A glutamate, set in a helix among largely nonpolar neighbours, marked the site on the target, beta-hydroxyacyl-ACP dehydratase from a Nitrospirota bacterium. All structures and changes in binding described here were computed, not measured.

The target sequence was: MRPYEQLPHRHPFIMLDAAEVLEEGRRARGSRQITSNDPIVLPDGTLPQVYIIESMAQVSGIASSRKDSSLFAGITGLTFHGIVRAGDTLEVESTVERSIGNMYIFTARALAAGKVIAEGGIVLHFDESHGG

The starting 94-residue minibinder was: NPGFTLDLFIRQSGPDDRTADVDVSFRDADGNRVRLRERVRFDEPIDLRDIADRRRVLLAAAASIALRPASPTQRQLQELLIEFGHLGFFPRAN

The two are predicted to dock like this:
Amino acid sequence: MRPYEQLPHRHPFIMLDAAEVLEEGRRARGSRQITSNDPIVLPDGTLPQVYIIESMAQVSGIASSRKDSSLFAGITGLTFHGIVRAGDTLEVESTVERSIGNMYIFTARALAAGKVIAEGGIVLHFDESHGG
Amino acid sequence: NPGFTLDLFIRQSGPDDRTADVDVSFRDADGNRVRLRERVRFDEPIDLRDIADRRRVLLAAAASIALRPASPTQRQLQELLIEFGHLGFFPRAN
Repeated sequence: MRPYEQLPHRHPFIMLDAAEVLEEGRRARGSRQITSNDPIVLPDGTLPQVYIIESMAQVSGIASSRKDSSLFAGITGLTFHGIVRAGDTLEVESTVERSIGNMYIFTARALAAGKVIAEGGIVLHFDESHGG
Repeated sequence: NPGFTLDLFIRQSGPDDRTADVDVSFRDADGNRVRLRERVRFDEPIDLRDIADRRRVLLAAAASIALRPASPTQRQLQELLIEFGHLGFFPRAN
């Protein structure tokens, strides 16, 4: 019995306005316009870094070309260099660095205002569906 | 502008199905480091594929920081863990 297979996919919310596969099963990019009236923007005009991390995970999922749900299993060497503010376009790229079975390791980066503001490793563990 | 570096893993490698391990390495912009290695235990079995269980694990790890005098770097990490735990359950983009 697999009760968790009946749960809604937890990543139905979309961080991205646009997304593009650059290389099937290997590379993807996505973007979001960050505006002052965006509900995830703080009163001081900044985007909390956890949403940048979530954007990196969503683009990584797209880069994998996997259609099944995934668990955000880990983050490796993720470094922030800057802040995303209202007025910026958040751009994210992710590349599959390695996969072993259902575990995928990605190298991802986020850019705003022409600068790399975050970069690091994203680890997703895909949960193979057998009902479909 | 100062940044940070984060390693974060959650796994069930403990002795039974009621524990989970959280392993965090955090370095703030000034180079101050925090290593958090917490084994969180629950009264019921947990499953890390269950989003609610993952949230409880992350929030429990964050709470362990509050049980001792915390440096500003530890408080920054605590805040990040709390927000990351909540993010996994909420489509806050609306």

The binder's first strand paired with the target's backbone from Ile75 to Phe80. Its second helix lay against target Val50, Tyr51 and Ile53, beside that glutamate, Glu54.

The first design changed binder glutamate 83 to aspartate and phenylalanine 84 to methionine, helix residues that had rested on target Val50 and on Ile53 and Ile75, respectively. What the pair did was boost predicted binding, and it was kept. Asp83 stayed on target Val50, Met84 grazed Val50 and Ile75, and binder Leu48 reached target Leu71. These contacts did not clearly explain the gain.

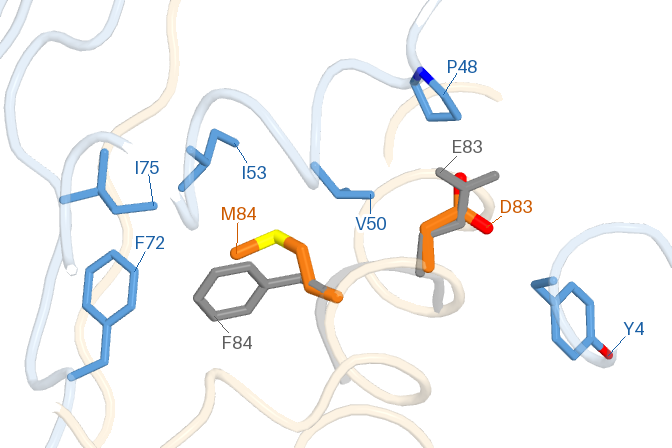
Glutamate 83 to aspartate and phenylalanine 84 to methionine, with old side chains gray, new ones orange, and target residues including Val50, Ile53 and Ile75 blue. Each close-up shows one of several predicted models, with close polar atoms joined by dashes; some don't hold up in repeat predictions, and the text doesn't count them.

The second design changed phenylalanine 4 to arginine and leucine 87 to asparagine. The former had touched target Gln49 and Phe80, the latter Val50 and Tyr51. As a result, predicted affinity decreased, and both were dropped. Arg4 hydrogen-bonded to target Gln49, Asn87 made only faint contact, and the binder shifted, plausibly because nonpolar packing was lost.

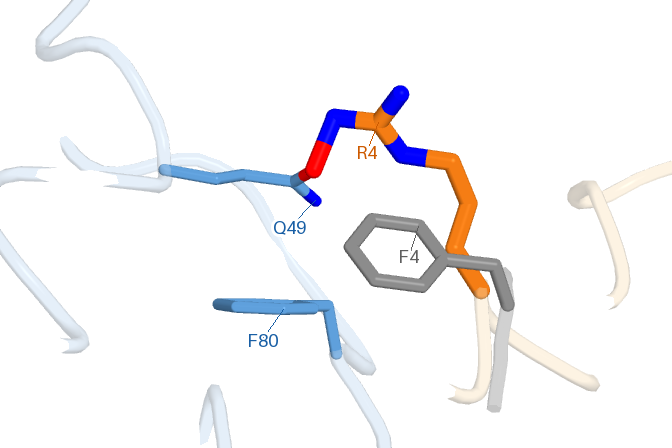
Phenylalanine 4 to arginine, with target Gln49 and Phe80.

Next came leucine 87 to valine, against target Val50 and Tyr51, and arginine 92 to tyrosine, in the binder's tail, where arginine had formed a salt bridge with target Glu54 and touched Ala57 and Ser70. The binder was now predicted to bind more readily, and both were carried forward. Val87 kept the same partners, while Tyr92 settled on target Gly61 and Ile62. Either could have fitted better, since neither was isolated.

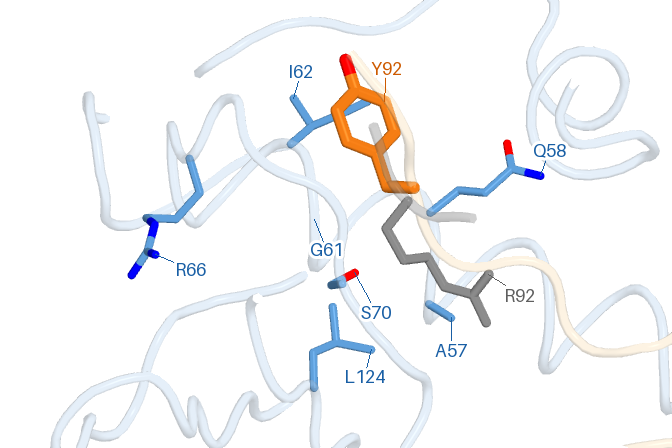
Arginine 92 to tyrosine, with target Ala57, Gly61, Ile62 and Ser70.

The fourth design changed glutamine 76 to arginine, phenylalanine 89 to leucine and phenylalanine 90 to arginine. Gln76 had lacked a stable partner, Phe89 had touched target Val50, Ile53, Glu54 and Phe72, and Phe90 had touched target His9. Computed affinity was higher than for the best design so far, and all three stayed. Arg76 brushed target Gln49, and Leu89 lay on target Phe72. The backbones of Leu89 and Arg90 both hydrogen-bonded to target Glu54, perhaps satisfying a carboxylate that is otherwise costly to cover.

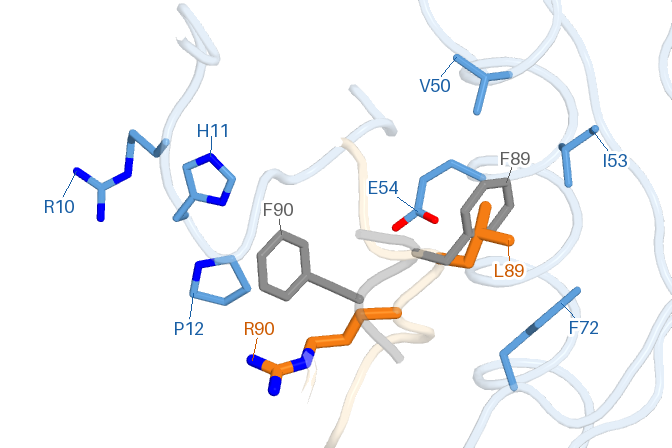
Phenylalanine 89 to leucine and phenylalanine 90 to arginine, with target Pro12, Glu54 and Phe72.

The fifth design changed aspartate 7 to glutamate, arginine 90 to tyrosine and alanine 93 to glutamate. The originals had, respectively, hydrogen-bonded to the target's Gly77 backbone, bonded to Glu54 and grazed Ser69. The set underperformed the best design so far in prediction and was discarded. Tyr90 kept its backbone bond and Glu93 found no partner. Glu7 lay on target Thr76, and both it and binder Leu6 lost their bonds to target Gly77, suggesting looser strand pairing.

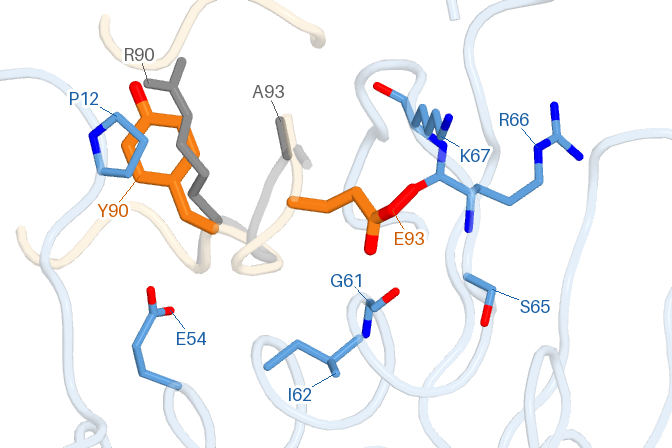
Arginine 90 to tyrosine and alanine 93 to glutamate, with target Pro12, Glu54 and Lys67.

The sixth design changed phenylalanine 4 to alanine, leucine 6 to isoleucine and asparagine 94 to threonine. Phe4 had paired with target Phe80, Leu6 with target Gly77 and Leu78, and Asn94 had skimmed target Lys67. What these substitutions did was leave predicted binding about as it was, and none was kept. Ala4 lost side-chain packing and Ile6 gained some on target Leu78. Their backbone bonds survived, which probably mattered more.

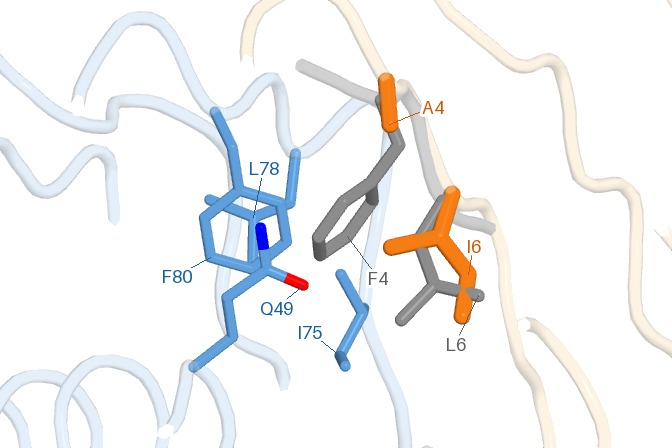
Leucine 6 to isoleucine and phenylalanine 4 to alanine, with target Gln49, Ile75, Leu78 and Phe80.

Leucine 6 to glycine then altered only the residue paired with target Gly77 and Leu78. As a result, modelled affinity decreased, and leucine stayed. The backbone bonds persisted, but binder Thr5 and Tyr92 lost some packing. Glycine's flexibility likely made the strand harder to hold extended.

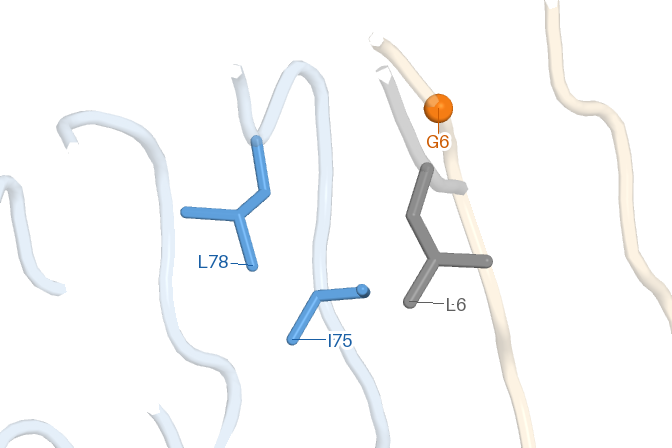
Leucine 6 to glycine, with target Ile75 and Leu78.

Arginine 27 to isoleucine affected a residue of the binder's second strand with no lasting target contact. The binder was expected to bind much as before, and arginine remained. Isoleucine also found no partner, which probably explained the indifference.

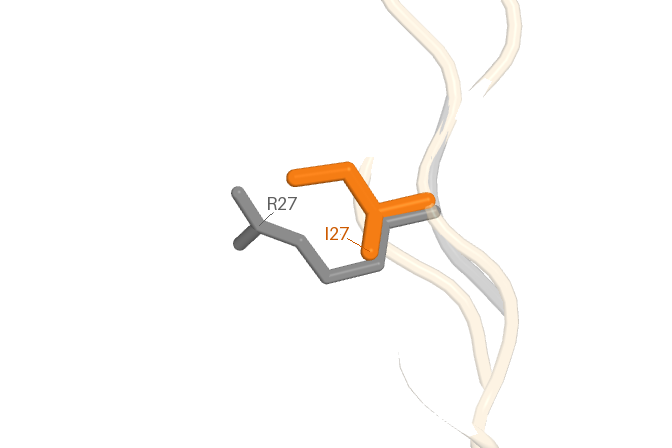
Arginine 27 to isoleucine, with no target residue near enough to draw.

Valine 87 to isoleucine enlarged a side chain resting on target Val50, Tyr51 and Glu54. Predicted affinity was similar to that of the best design so far, which kept valine. Isoleucine additionally reached target Tyr4, but either branched side chain apparently covered this patch adequately.

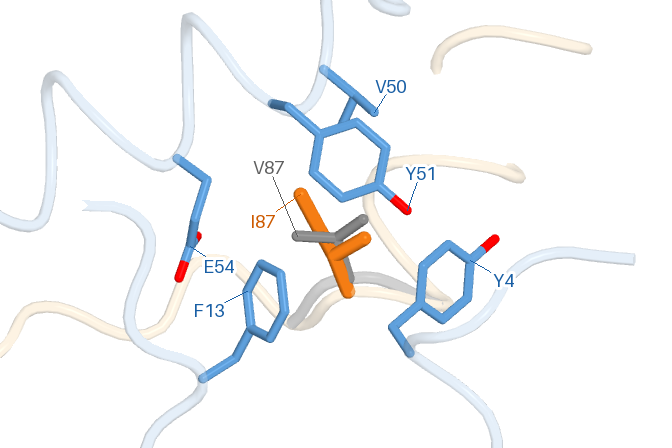
Valine 87 to isoleucine, with target Tyr4, Val50, Tyr51 and Glu54.

The tenth design changed leucine 80 to alanine, aspartate 83 to asparagine and leucine 89 to phenylalanine. These had, respectively, grazed target Ile53, rested on Val50, and engaged Glu54 and Phe72. The set was predicted to underperform the best design so far by a wide margin and was rejected. All three positions lost stable contact, and the binder shifted, its Arg54 now forming a salt bridge with target Glu54. The helix and tail had probably come unseated together, though no single substitution could be blamed.

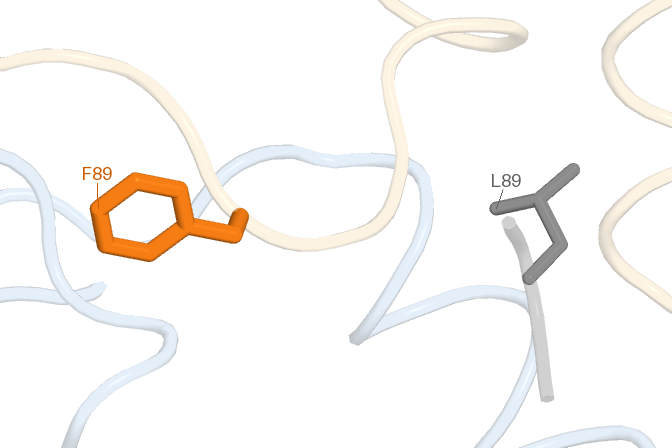
Leucine 89 to phenylalanine, with the old binder overlaid on the new pose and no target residue near enough to draw.

The eleventh design changed glycine 3 to proline, histidine 86 to glutamine and leucine 89 to methionine. Gly3 had brushed target Phe80, His86 had brushed target Tyr4 and Leu7, and Leu89 had held target Glu54 and Phe72. What the trio did was reduce predicted binding, so it was dropped. Pro3 touched the target lightly and Gln86 lost contact. Met89 lay against target Ile53 and Phe72 without the backbone bond to Glu54, one possible cause.

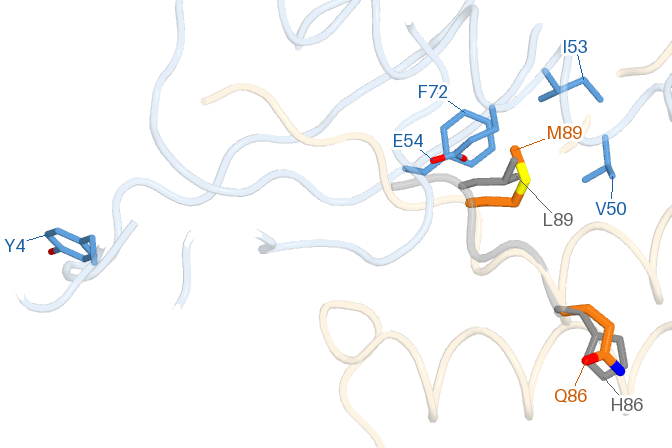
Leucine 89 to methionine and histidine 86 to glutamine, with target Tyr4, Ile53, Glu54 and Phe72.

Tyrosine 92 to glutamate removed a ring lying against target Ile14, Leu16, Gln58 and Ile62. After this substitution, computed affinity roughly held, and tyrosine was retained. Glu92 hydrogen-bonded to target Ser70, perhaps offsetting the lost packing.

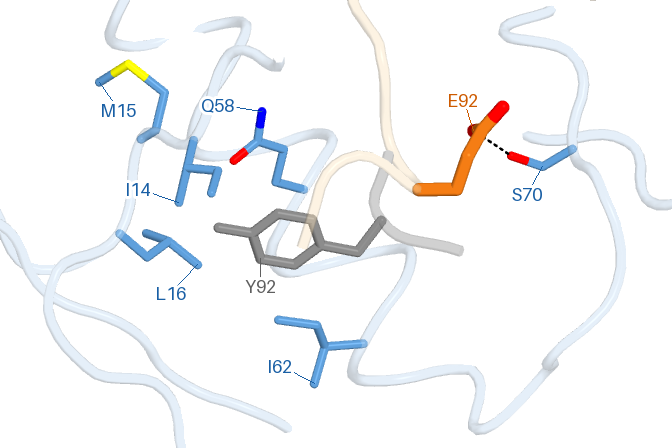
Tyrosine 92 to glutamate, with target Ile14, Gln58, Ile62 and Ser70.

The thirteenth design changed phenylalanine 4 to methionine, leucine 8 to proline and aspartate 83 to asparagine. The first two had made backbone bonds with target Phe80 and Ile75, and the third had touched Val50. The binder was now predicted to bind far less readily, and the set was abandoned. It could not be placed reliably on the target. Proline lacks an amide hydrogen and may have broken the strand pairing, although it was not tested alone.

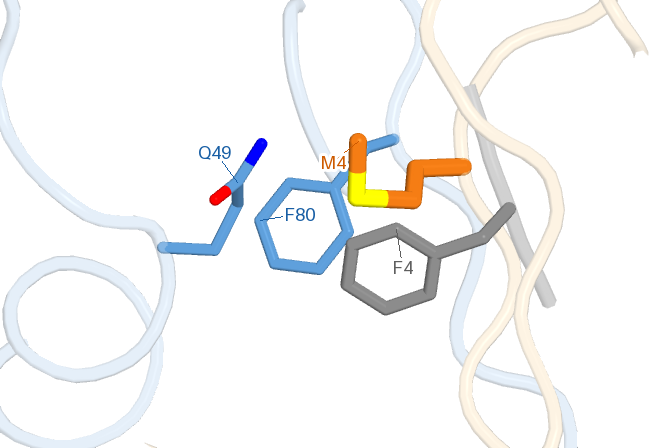
Phenylalanine 4 to methionine, with target Gln49 and Phe80.

Tyrosine 92 to serine again replaced the ring on target Ile14, Leu16, Gln58 and Ile62. Modelled affinity was similar to that of the best design so far, and tyrosine stayed. Serine reached only the latter two residues, suggesting that the ring's broader contact added little.

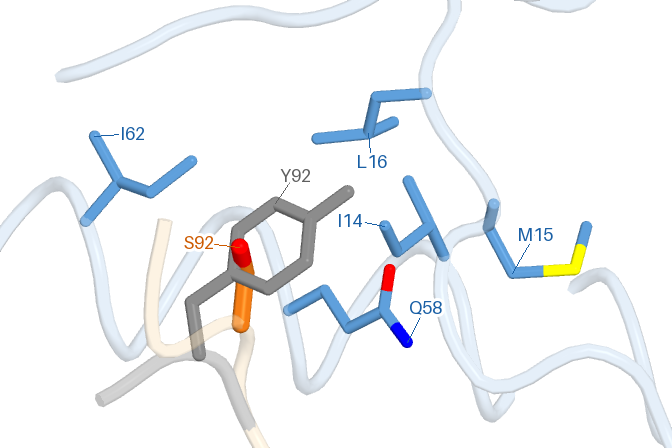
Tyrosine 92 to serine, with target Ile14, Leu16, Gln58 and Ile62.

The fifteenth design changed threonine 5 to serine and leucine 6 to aspartate. Thr5 had touched target Gly77 and hydrogen-bonded to Thr79, while Leu6 had paired with target Gly77 and Leu78. In prediction the pair greatly underperformed the best design so far and was discarded. No dependable binding arrangement emerged. Aspartate, a poor strand former, may also have brought charge too near target Ile75 and Leu78, though serine could have contributed.

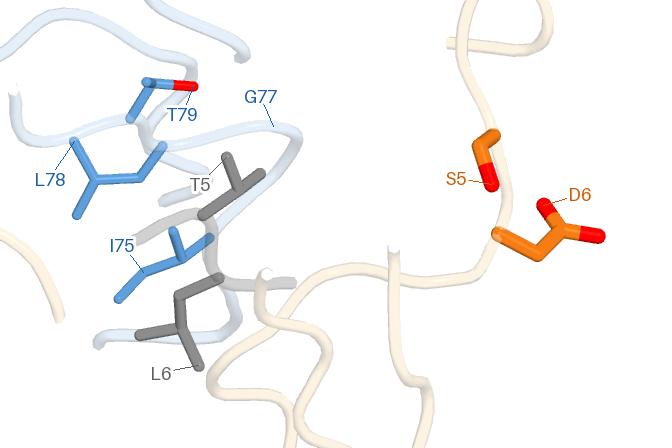
Threonine 5 to serine and leucine 6 to aspartate, overlaid on the earlier design's pose, with target Ile75, Gly77, Leu78 and Thr79.

Phenylalanine 26 to methionine altered a second-strand residue lacking any persistent target contact. As a result, predicted affinity increased, and methionine was kept. It made no stable contact either, but binder Leu80 now rested on target Val50 and Ile53. Repacking within the binder may have seated the helix better.

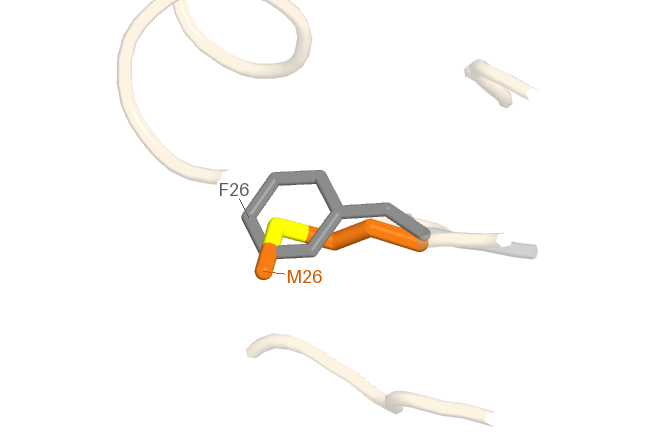
Phenylalanine 26 to methionine, with no target residue near enough to draw.

This design was the best overall, predicted to bind far better than the start through a confidently modelled interface. It carried the new residues Met26, Arg76, Asp83, Met84, Val87, Leu89, Arg90 and Tyr92.

Its sequence was: NPGFTLDLFIRQSGPDDRTADVDVSMRDADGNRVRLRERVRFDEPIDLRDIADRRRVLLAAAASIALRPASPTQRRLQELLIDMGHVGLRPYAN

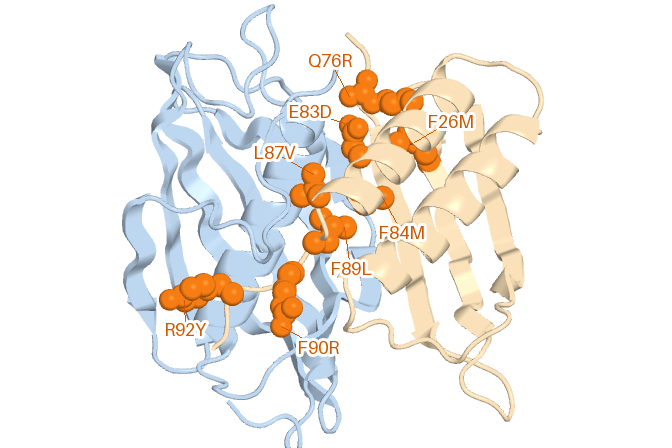
The final complex, with the target pale blue, the binder pale orange, and side chains differing from the start as orange spheres.

The predictions favored a binder whose residues 4 to 10 paired as a strand with the target between Ala73 and Phe80, with leucine or isoleucine at position 6. They favored a helix covering target Val50, Tyr51 and Ile53, using binder Leu80, Asp83, Met84 and a branched nonpolar residue at 87. In the tail, they favored Leu89 against target Phe72, with the backbones of binder residues 89 and 90 bonded to target Glu54. Binder position 92 tolerated varied side chains, and methionine at 26 seemed to help indirectly. The predictions disfavored glycine at binder position 6 and, less certainly because substitutions were combined, aspartate at 6, glutamate at 7, proline at 8, asparagine at 83 or 87, and replacement of Leu89.